# Designing a nanobody against a Bacteroidales nucleotidyl transferase domain protein

The target is a polymerase nucleotidyl transferase domain-containing protein from Bacteroidales.

Target sequence: MKQQIINKLRGFFSLQPIEKAWVFGSCSRGEETKDSDIDILVRFDSHARITLFKYAGMVEALSQLLHRKVDLVEEGQLKDFAVSSVDRDKILVYEREA

Starting nanobody, numbered sequentially along the chain: QVKLQESGGGLVQPGESLTLSCAVSVRNAIGYFAGWYRQAPGKQREMVASILTPDLTDYLDSVKGRFTVSRDNTKNTVKLQMNSLKPEDTAIYYCNAWIDFGDTLPPYWGQGTQVTVSS

Backbone model:
Amino acid sequence: MKQQIINKLRGFFSLQPIEKAWVFGSCSRGEETKDSDIDILVRFDSHARITLFKYAGMVEALSQLLHRKVDLVEEGQLKDFAVSSVDRDKILVYEREA
Amino acid sequence: QVKLQESGGGLVQPGESLTLSCAVSVRNAIGYFAGWYRQAPGKQREMVASILTPDLTDYLDSVKGRFTVSRDNTKNTVKLQMNSLKPEDTAIYYCNAWIDFGDTLPPYWGQGTQVTVSS
Repeated sequence: MKQQIINKLRGFFSLQPIEKAWVFGSCSRGEETKDSDIDILVRFDSHARITLFKYAGMVEALSQLLHRKVDLVEEGQLKDFAVSSVDRDKILVYEREA
Repeated sequence: QVKLQESGGGLVQPGESLTLSCAVSVRNAIGYFAGWYRQAPGKQREMVASILTPDLTDYLDSVKGRFTVSRDNTKNTVKLQMNSLKPEDTAIYYCNAWIDFGDTLPPYWGQGTQVTVSS
């Protein structure tokens, strides 16, 4: 996964009420093409209020920032069958400083 | 109410410069991601420049080296410095910004400012 993408993700998430973010899916396994979707797992700050409009705005902003489709999934919202594989394959790309 | 208003457009000669400004009406709410877009008659709107942080900017290939996007958070503005203007830069220029305000769907868009470079 390109360092430019990582830098953009870190810059973006540093401006959001997010504690941690990971990349998973094809980008985390080195299987991505330049047109591949970017799958992101996020943990929001415990006191954050994330409306549907805020969530949709983040997805659209990330898609425009990265020039690709972005799938944004909140931690704990993964389907049961995906939890183990995502936990194994996810790569931490952002963590808020304490 | 969040409003974005572009200014600084006009008629110029090839090789001249213009500075566009995009003012945001809500104090300290410039947003975390902003961009400049343009639309010429008969063409689709295209991204010209975007800014997340001073070090994380992006540009349309045809304007790289000529245009510079910047943000002034103290004045709640996003600027586009346009140097070495060419007739193909003629378009209506729009700004947008992702701003967290109320329960509305970002981004917010300005109304546009005309830039005309004589041929």

Every structure and outcome here is a model's prediction, not an experimental measurement.

## 1. L56S/P106A

The starting nanobody is our first reference. Its L56, in CDR2, rests against target K8, and its P106, in CDR3, against target G57. Does L56S/P106A reduce the predicted affinity?

Result: No, predicted affinity rises sharply, and this design becomes the reference.

S56 only grazes K8, and A106 has no steady partner. Binder N96 and W98 gain hydrogen bonds to target Q64, and the G102 backbone gains one to target K54, although W98 loses its bond to the G57 backbone. The smaller side chains may let the loops settle differently, but neither mutation can be credited alone.

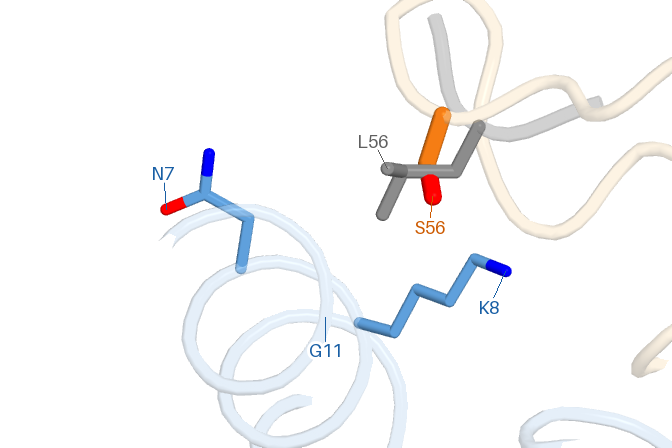
L56S near target N7, K8 and G11, with the old side chain gray, the new one orange and target residues blue. Throughout, dashed lines are the polar contacts of just the one model drawn; some don't hold up in repeat predictions, and the text doesn't count them.

## 2. L105V

In the reference, L105 of CDR3 nestles against target F12, G57 and M58. Is L105V predicted to be an improvement?

Result: No, it is a large step backward.

V105 touches K54 and G57 but misses F12 and M58. Valine is hydrophobic too, yet probably too short to reach this nonpolar patch.

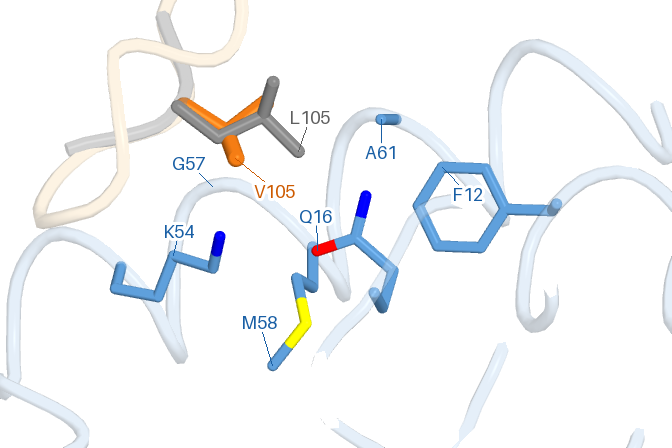
L105V beside target F12, K54, G57 and M58.

## 3. Y32F/L52W

Y32 in CDR1 lies against target F12, L15 and Q16 and hydrogen-bonds to the F12 backbone. L52 in CDR2 touches target G11, F12 and L65. Does Y32F/L52W impair binding?

Result: No, predicted binding is about the same, and the reference stays.

F32 holds no steady contact, while W52 leans on K8 and L65. Either the tyrosine's contacts matter little or the larger tryptophan makes up for them.

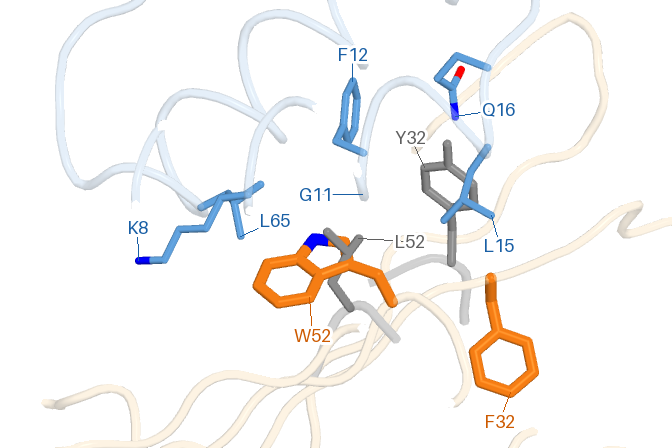
Y32F/L52W among target K8, F12, L15, Q16 and L65.

## 4. Y32L/D58L

Binder Y32 still meets target F12, L15 and Q16. D58 in CDR2 forms a salt bridge with target K8 and a hydrogen bond with H67. True or false: Y32L/D58L would boost affinity.

Result: False; predicted affinity goes down.

L32 touches only L15, and L58 merely brushes K8 and L65. Since design 3 tolerates losing the tyrosine's contacts, the missing salt bridge is the likelier cause, though this pair cannot prove it.

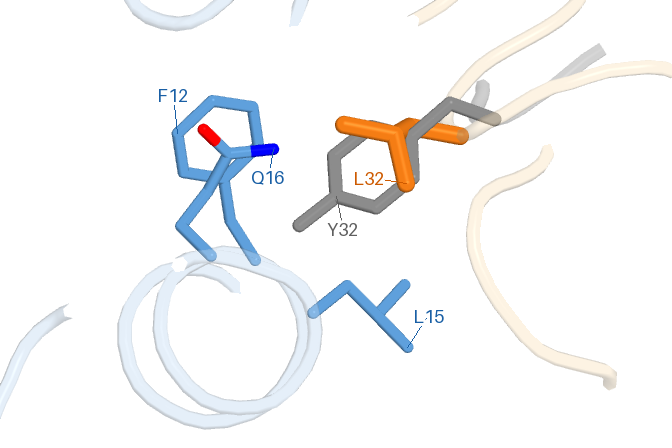
Y32L beside target F12, L15 and Q16.

## 5. Y32H/D100G

Here the same CDR1 tyrosine changes along with D100 in CDR3, which forms a salt bridge with target K54 and a hydrogen bond with Q16. Should Y32H/D100G be considered a gain-of-binding variant?

Result: No, it is predicted to lose a great deal of binding.

H32 hydrogen-bonds to Q16 and the L15 backbone, but G100 has no steady contact, and binder G102 loses its bond to K54. Letting go of that lysine probably outweighs anything histidine adds.

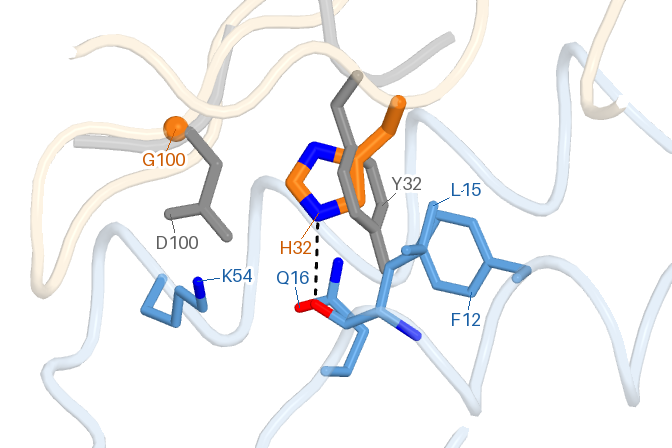
Y32H/D100G with target F12, L15, Q16 and K54.

## 6. D58W/L105S

Binder D58 pairs with target K8 and H67, while L105 covers target F12, G57 and M58. What is your call on D58W/L105S: keep, cut or indifferent?

Result: Cut; predicted binding is much worse.

The variant cannot be placed reliably on the target, so its contacts are unknown. It gives up both a charge pair and a hydrophobic anchor, and either loss could be responsible.

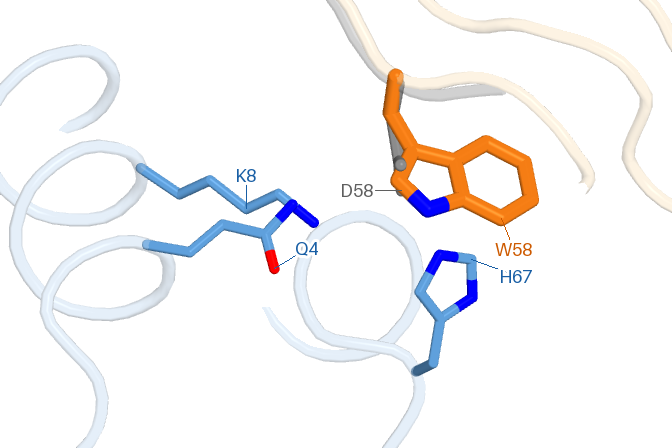
D58W laid onto the reference pose, near target Q4, K8 and H67.

## 7. D100W

Binder D100 engages target K54 and Q16 through its carboxylate. Does D100W reduce affinity?

Result: Yes, predicted affinity falls steeply.

No dependable binding arrangement emerges. Tryptophan cannot form a salt bridge with the lysine, and its bulk may also crowd the loop.

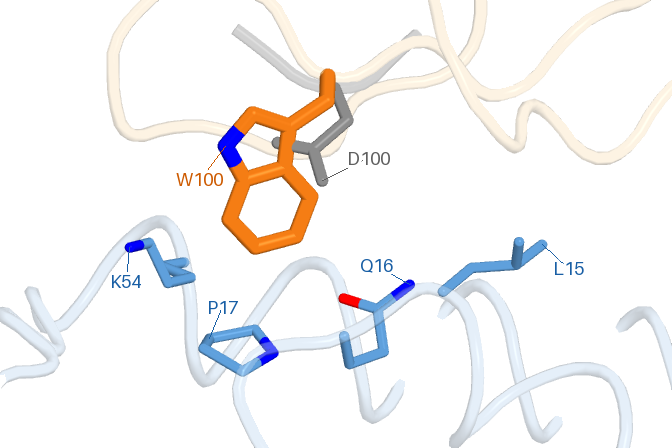
D100W near target L15, Q16, P17 and K54.

## 8. W98L

W98 in CDR3 spreads over G57, E60, A61 and Q64 on a target helix and hydrogen-bonds to Q64. Is W98L predicted to improve on the reference?

Result: No, it falls far behind.

Its position on the target is uncertain. Glycine and alanine leave a shallow surface that suits a broad, flat ring, and leucine likely covers it poorly. Leucine also has no side-chain hydrogen-bond donor.

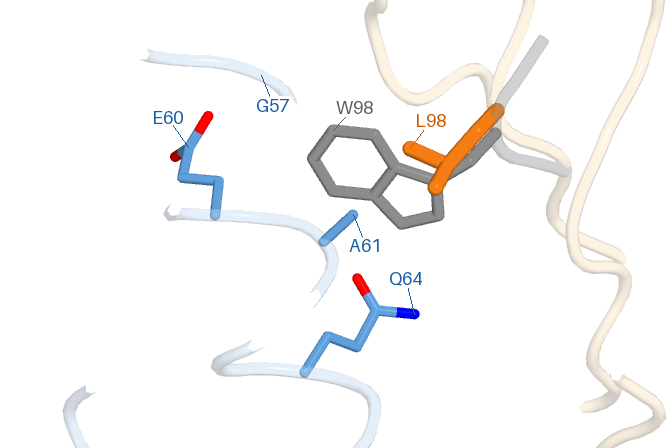
W98L laid onto the reference pose, over target G57, E60, A61 and Q64.

## 9. D58I/L105N

Binder D58 again starts out paired with target K8, and L105 seated on target F12 and M58. Does D58I/L105N impair binding?

Result: Yes, binding is predicted to be severely impaired.

No trustworthy complex is found. As in design 6, a nonpolar residue replaces the acid and a polar one replaces the leucine, plausibly mismatching both sites.

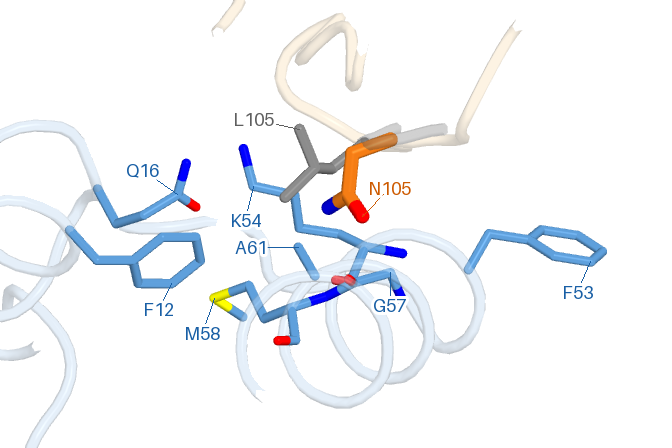
L105N laid onto the reference pose, near target F12, G57 and M58.

## 10. I30R

I30 sits in CDR1 and makes no lasting contact with the target. True or false: I30R would boost affinity.

Result: True, predicted affinity goes up, and this design becomes the reference.

R30 makes no lasting contact either. Elsewhere, framework Y37 now presses against target Q64, and binder L105 adds target K54. The effect may be indirect, and the contacts do not explain how it arises.

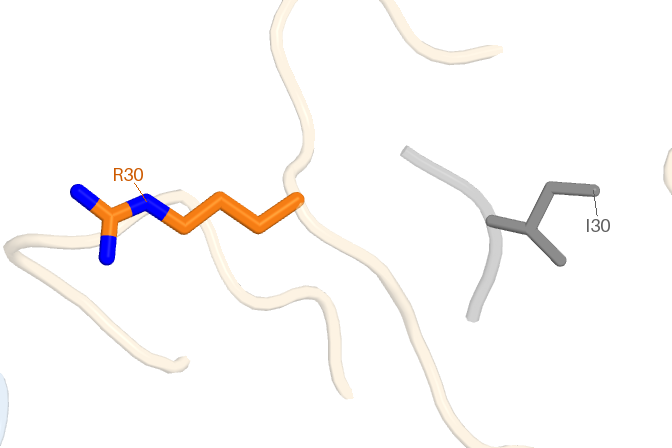
I30R with the old binder laid onto the new pose and no target residue close enough to draw.

## 11. W98K/L105Q

Binder W98 covers target G57, E60, A61 and Q64, and L105 now touches target F12, K54, G57 and M58. Should W98K/L105Q be considered a gain-of-binding variant?

Result: No, a large loss of binding is predicted.

The model finds no convincing placement. Lysine could in principle pair with E60, but both large hydrophobic side chains are gone, and each position has already proved sensitive on its own.

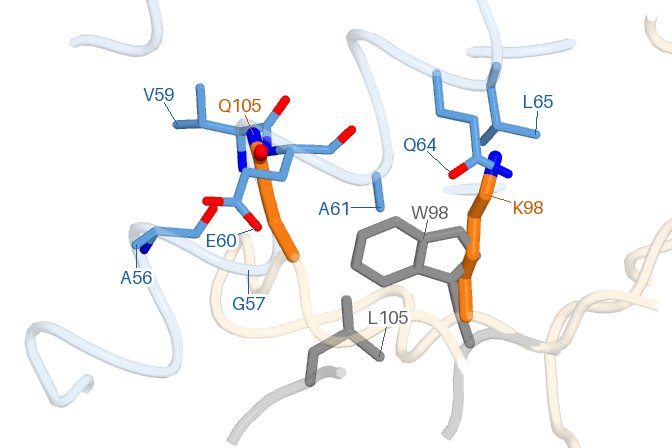
W98K/L105Q laid onto the reference pose, near target G57, E60, A61 and Q64.

## 12. S56F/L105N

S56 in CDR2 only skims target N7 and G11, whereas binder L105 fills the patch around target F12 and M58. Keep, cut or indifferent on S56F/L105N?

Result: Cut; predicted binding worsens greatly.

The binding geometry is unresolved. A polar amide on that nonpolar patch could be enough to explain the loss, so we learn little about phenylalanine at 56.

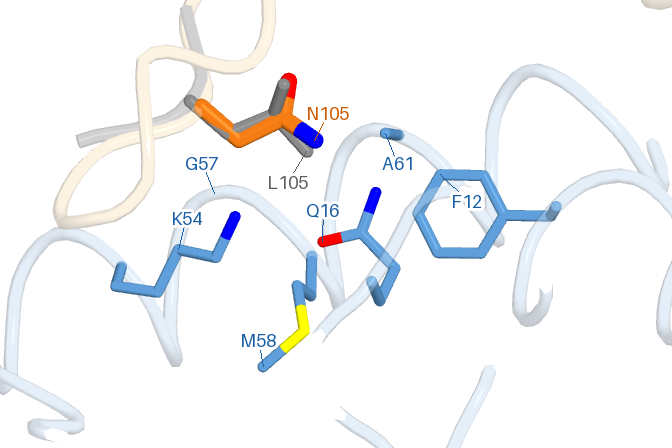
L105N beside target F12, K54, G57 and M58.

## 13. D103E/L105E

D103 in CDR3 hydrogen-bonds through its backbone to target T51, close to where binder L105 meets target F12 and M58. Does D103E/L105E reduce affinity?

Result: Yes, predicted affinity drops heavily.

No reliable pose is obtained. Glutamate at 103 could in principle preserve a backbone bond, so suspicion falls on 105, where burying a charge would be costly.

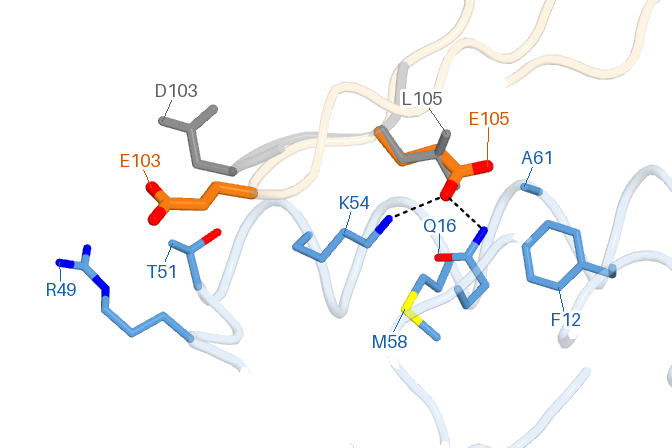
D103E/L105E near target F12, T51, K54 and M58.

## 14. D100E

In the current reference, binder D100 holds its salt bridge to target K54. Is D100E, which adds one methylene group, predicted to be an improvement?

Result: No, it is a major step backward.

E100 keeps the salt bridge and lies against K54, but binder F33 and T53 lose target L15, and Y37 no longer presses on target Q64. The longer side chain may nudge the nanobody out of register, suggesting that charge alone is not enough.

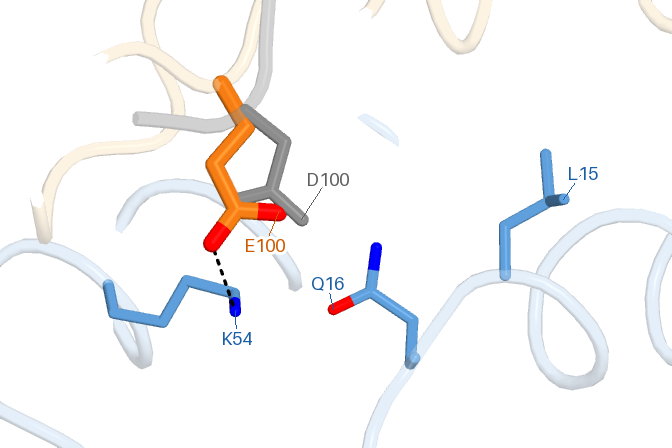
D100E beside target L15, Q16 and K54.

## 15. N96W/G102V

Within CDR3, N96 hydrogen-bonds to target Q64, and the G102 backbone to target K54. Does N96W/G102V impair binding?

Result: Yes, predicted binding suffers badly.

The pose shifts. W96 touches Q64 without the hydrogen bond, and V102 settles against target F12, Q16, G57 and M58, with its backbone bonded to Q16. Binder F33 loses F12 and L15, and T53 loses L15. The added bulk seems to displace the original fit, and the new contacts do not compensate.

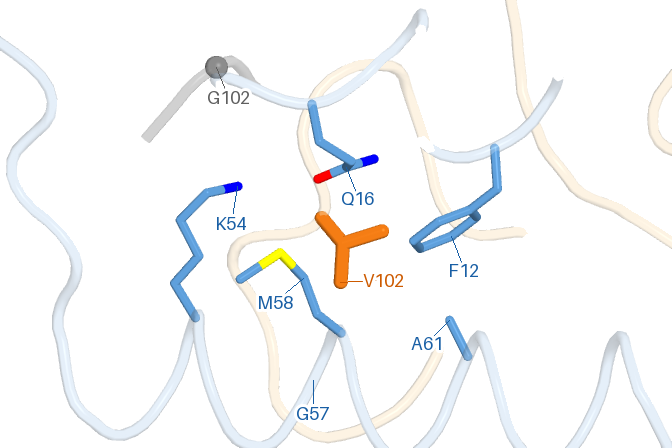
G102V near target F12, Q16, K54 and M58, with the old binder laid onto the new pose.

## 16. L52I/T57I

In CDR2, L52 touches target G11, F12 and L65, while T57 has no steady partner. True or false: L52I/T57I would boost affinity.

Result: True, predicted affinity rises, and this design becomes the reference.

I52 trades F12 for K8 while keeping G11 and L65, and I57 stays clear of the target. Binder T53 now reaches G11, and S56 hydrogen-bonds to the target N7 backbone. CDR2 may sit more snugly along this helix, though we cannot say which mutation is responsible.

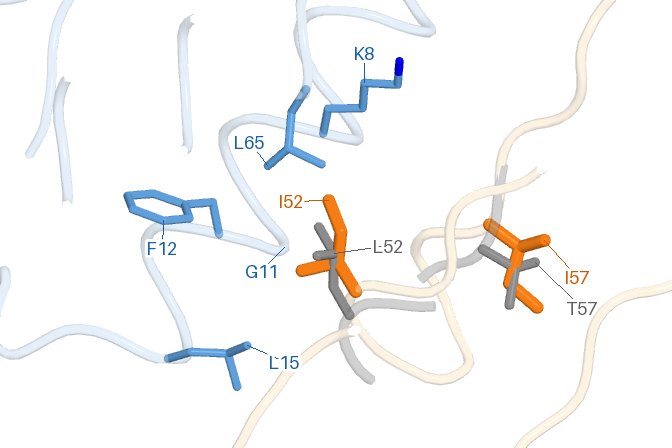
L52I/T57I near target K8, G11, F12 and L65.

## 17. G102N/L105E

The backbone of binder G102 bonds to target K54, and L105 contacts target F12, K54, G57 and M58. Should G102N/L105E be considered a gain-of-binding variant?

Result: No, it is predicted to bind far more weakly.

The model cannot settle on a complex. Glutamate again faces a largely nonpolar patch, and replacing glycine may also restrict the loop, but the two effects cannot be separated.

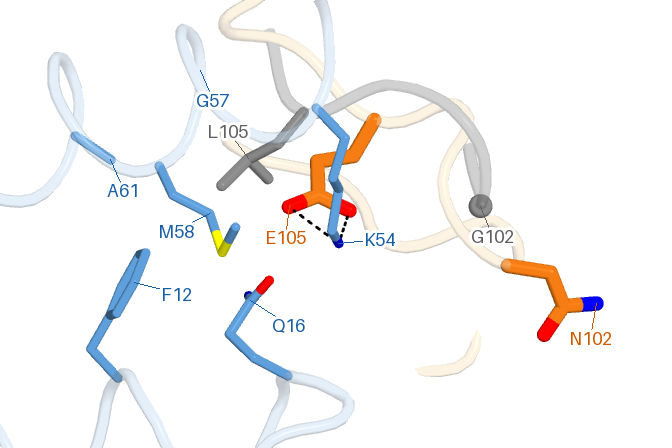
G102N/L105E near target F12, Q16, K54 and M58.

## 18. D100G

Binder D100 still forms its salt bridge with target K54, and this time Y32 is left alone. Keep, cut or indifferent on D100G?

Result: Cut; predicted binding is far worse.

G100 has no steady contact, and binder G102 and L105 both lose K54 as well. The aspartate apparently organizes the loop around this lysine, and its removal could by itself account for design 5.

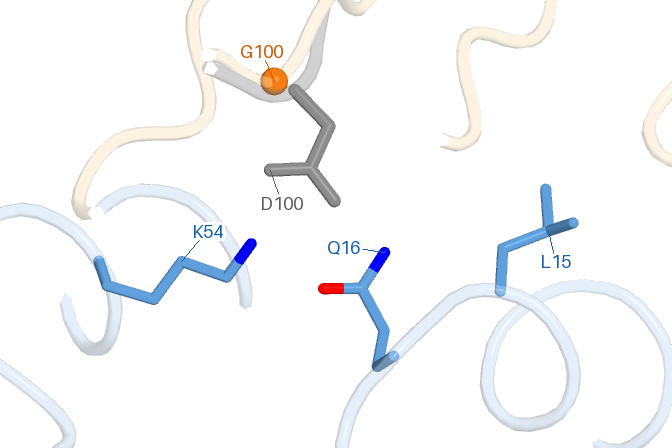
D100G beside target L15, Q16 and K54.

## 19. T53M/D100R

T53 in CDR2 rests on target G11 and L15, and binder D100 pairs with target K54. Does T53M/D100R reduce affinity?

Result: Yes, predicted affinity decreases sharply.

No credible pose emerges. Arginine puts a positive charge opposite the lysine and probably repels it, which leaves the effect of methionine unknown.

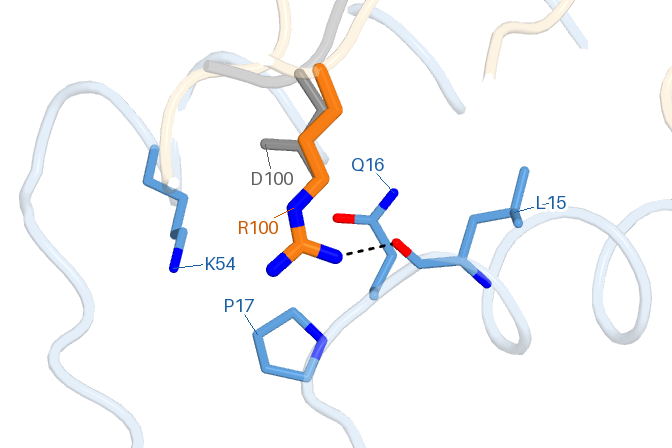
D100R near target L15, Q16, P17 and K54.

## What this target wants from a binder

The best design overall is design 16, carrying I30R/L52I/L56S/T57I/P106A. It is predicted to bind far better than the starting nanobody, with a confidently modelled interface.

Final sequence: QVKLQESGGGLVQPGESLTLSCAVSVRNARGYFAGWYRQAPGKQREMVASIITPDSIDYLDSVKGRFTVSRDNTKNTVKLQMNSLKPEDTAIYYCNAWIDFGDTLAPYWGQGTQVTVSS

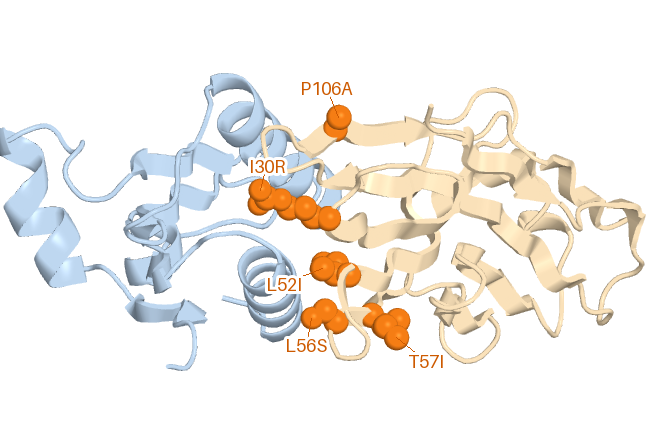
The final complex, with the target pale blue, the binder pale orange and side chains that differ from the start as orange spheres.

The predictions favor three CDR3 side chains, each supported by single mutations. W98 lays a broad ring over target G57, E60, A61 and Q64. D100 offers target K54 a short acidic partner, which even glutamate cannot replace. L105 supplies enough hydrophobic reach for target F12 and M58. Around them, binder Y37 and N96 hydrogen-bond to target Q64, and the G102 and D103 backbones to target K54 and T51, respectively.

On the other side of the interface, the predictions favor nonpolar contact from binder F33, I52 and T53 across target G11, F12, L15 and L65. A small polar S56 bonds to the target N7 backbone, and an acidic D58 pairs with target K8 and Q4. Support here is less direct, since these positions change only in pairs or, for F33, not at all.

The predictions argue against shrinking binder residue 98, changing the length or charge of 100, or making 105 shorter or polar. More tentatively, they disfavor hydrophobic residues at 58 and added bulk at 96 and 102. The modelled gains come from the edges of the interface and from outside it, with the CDR3 anchors left intact.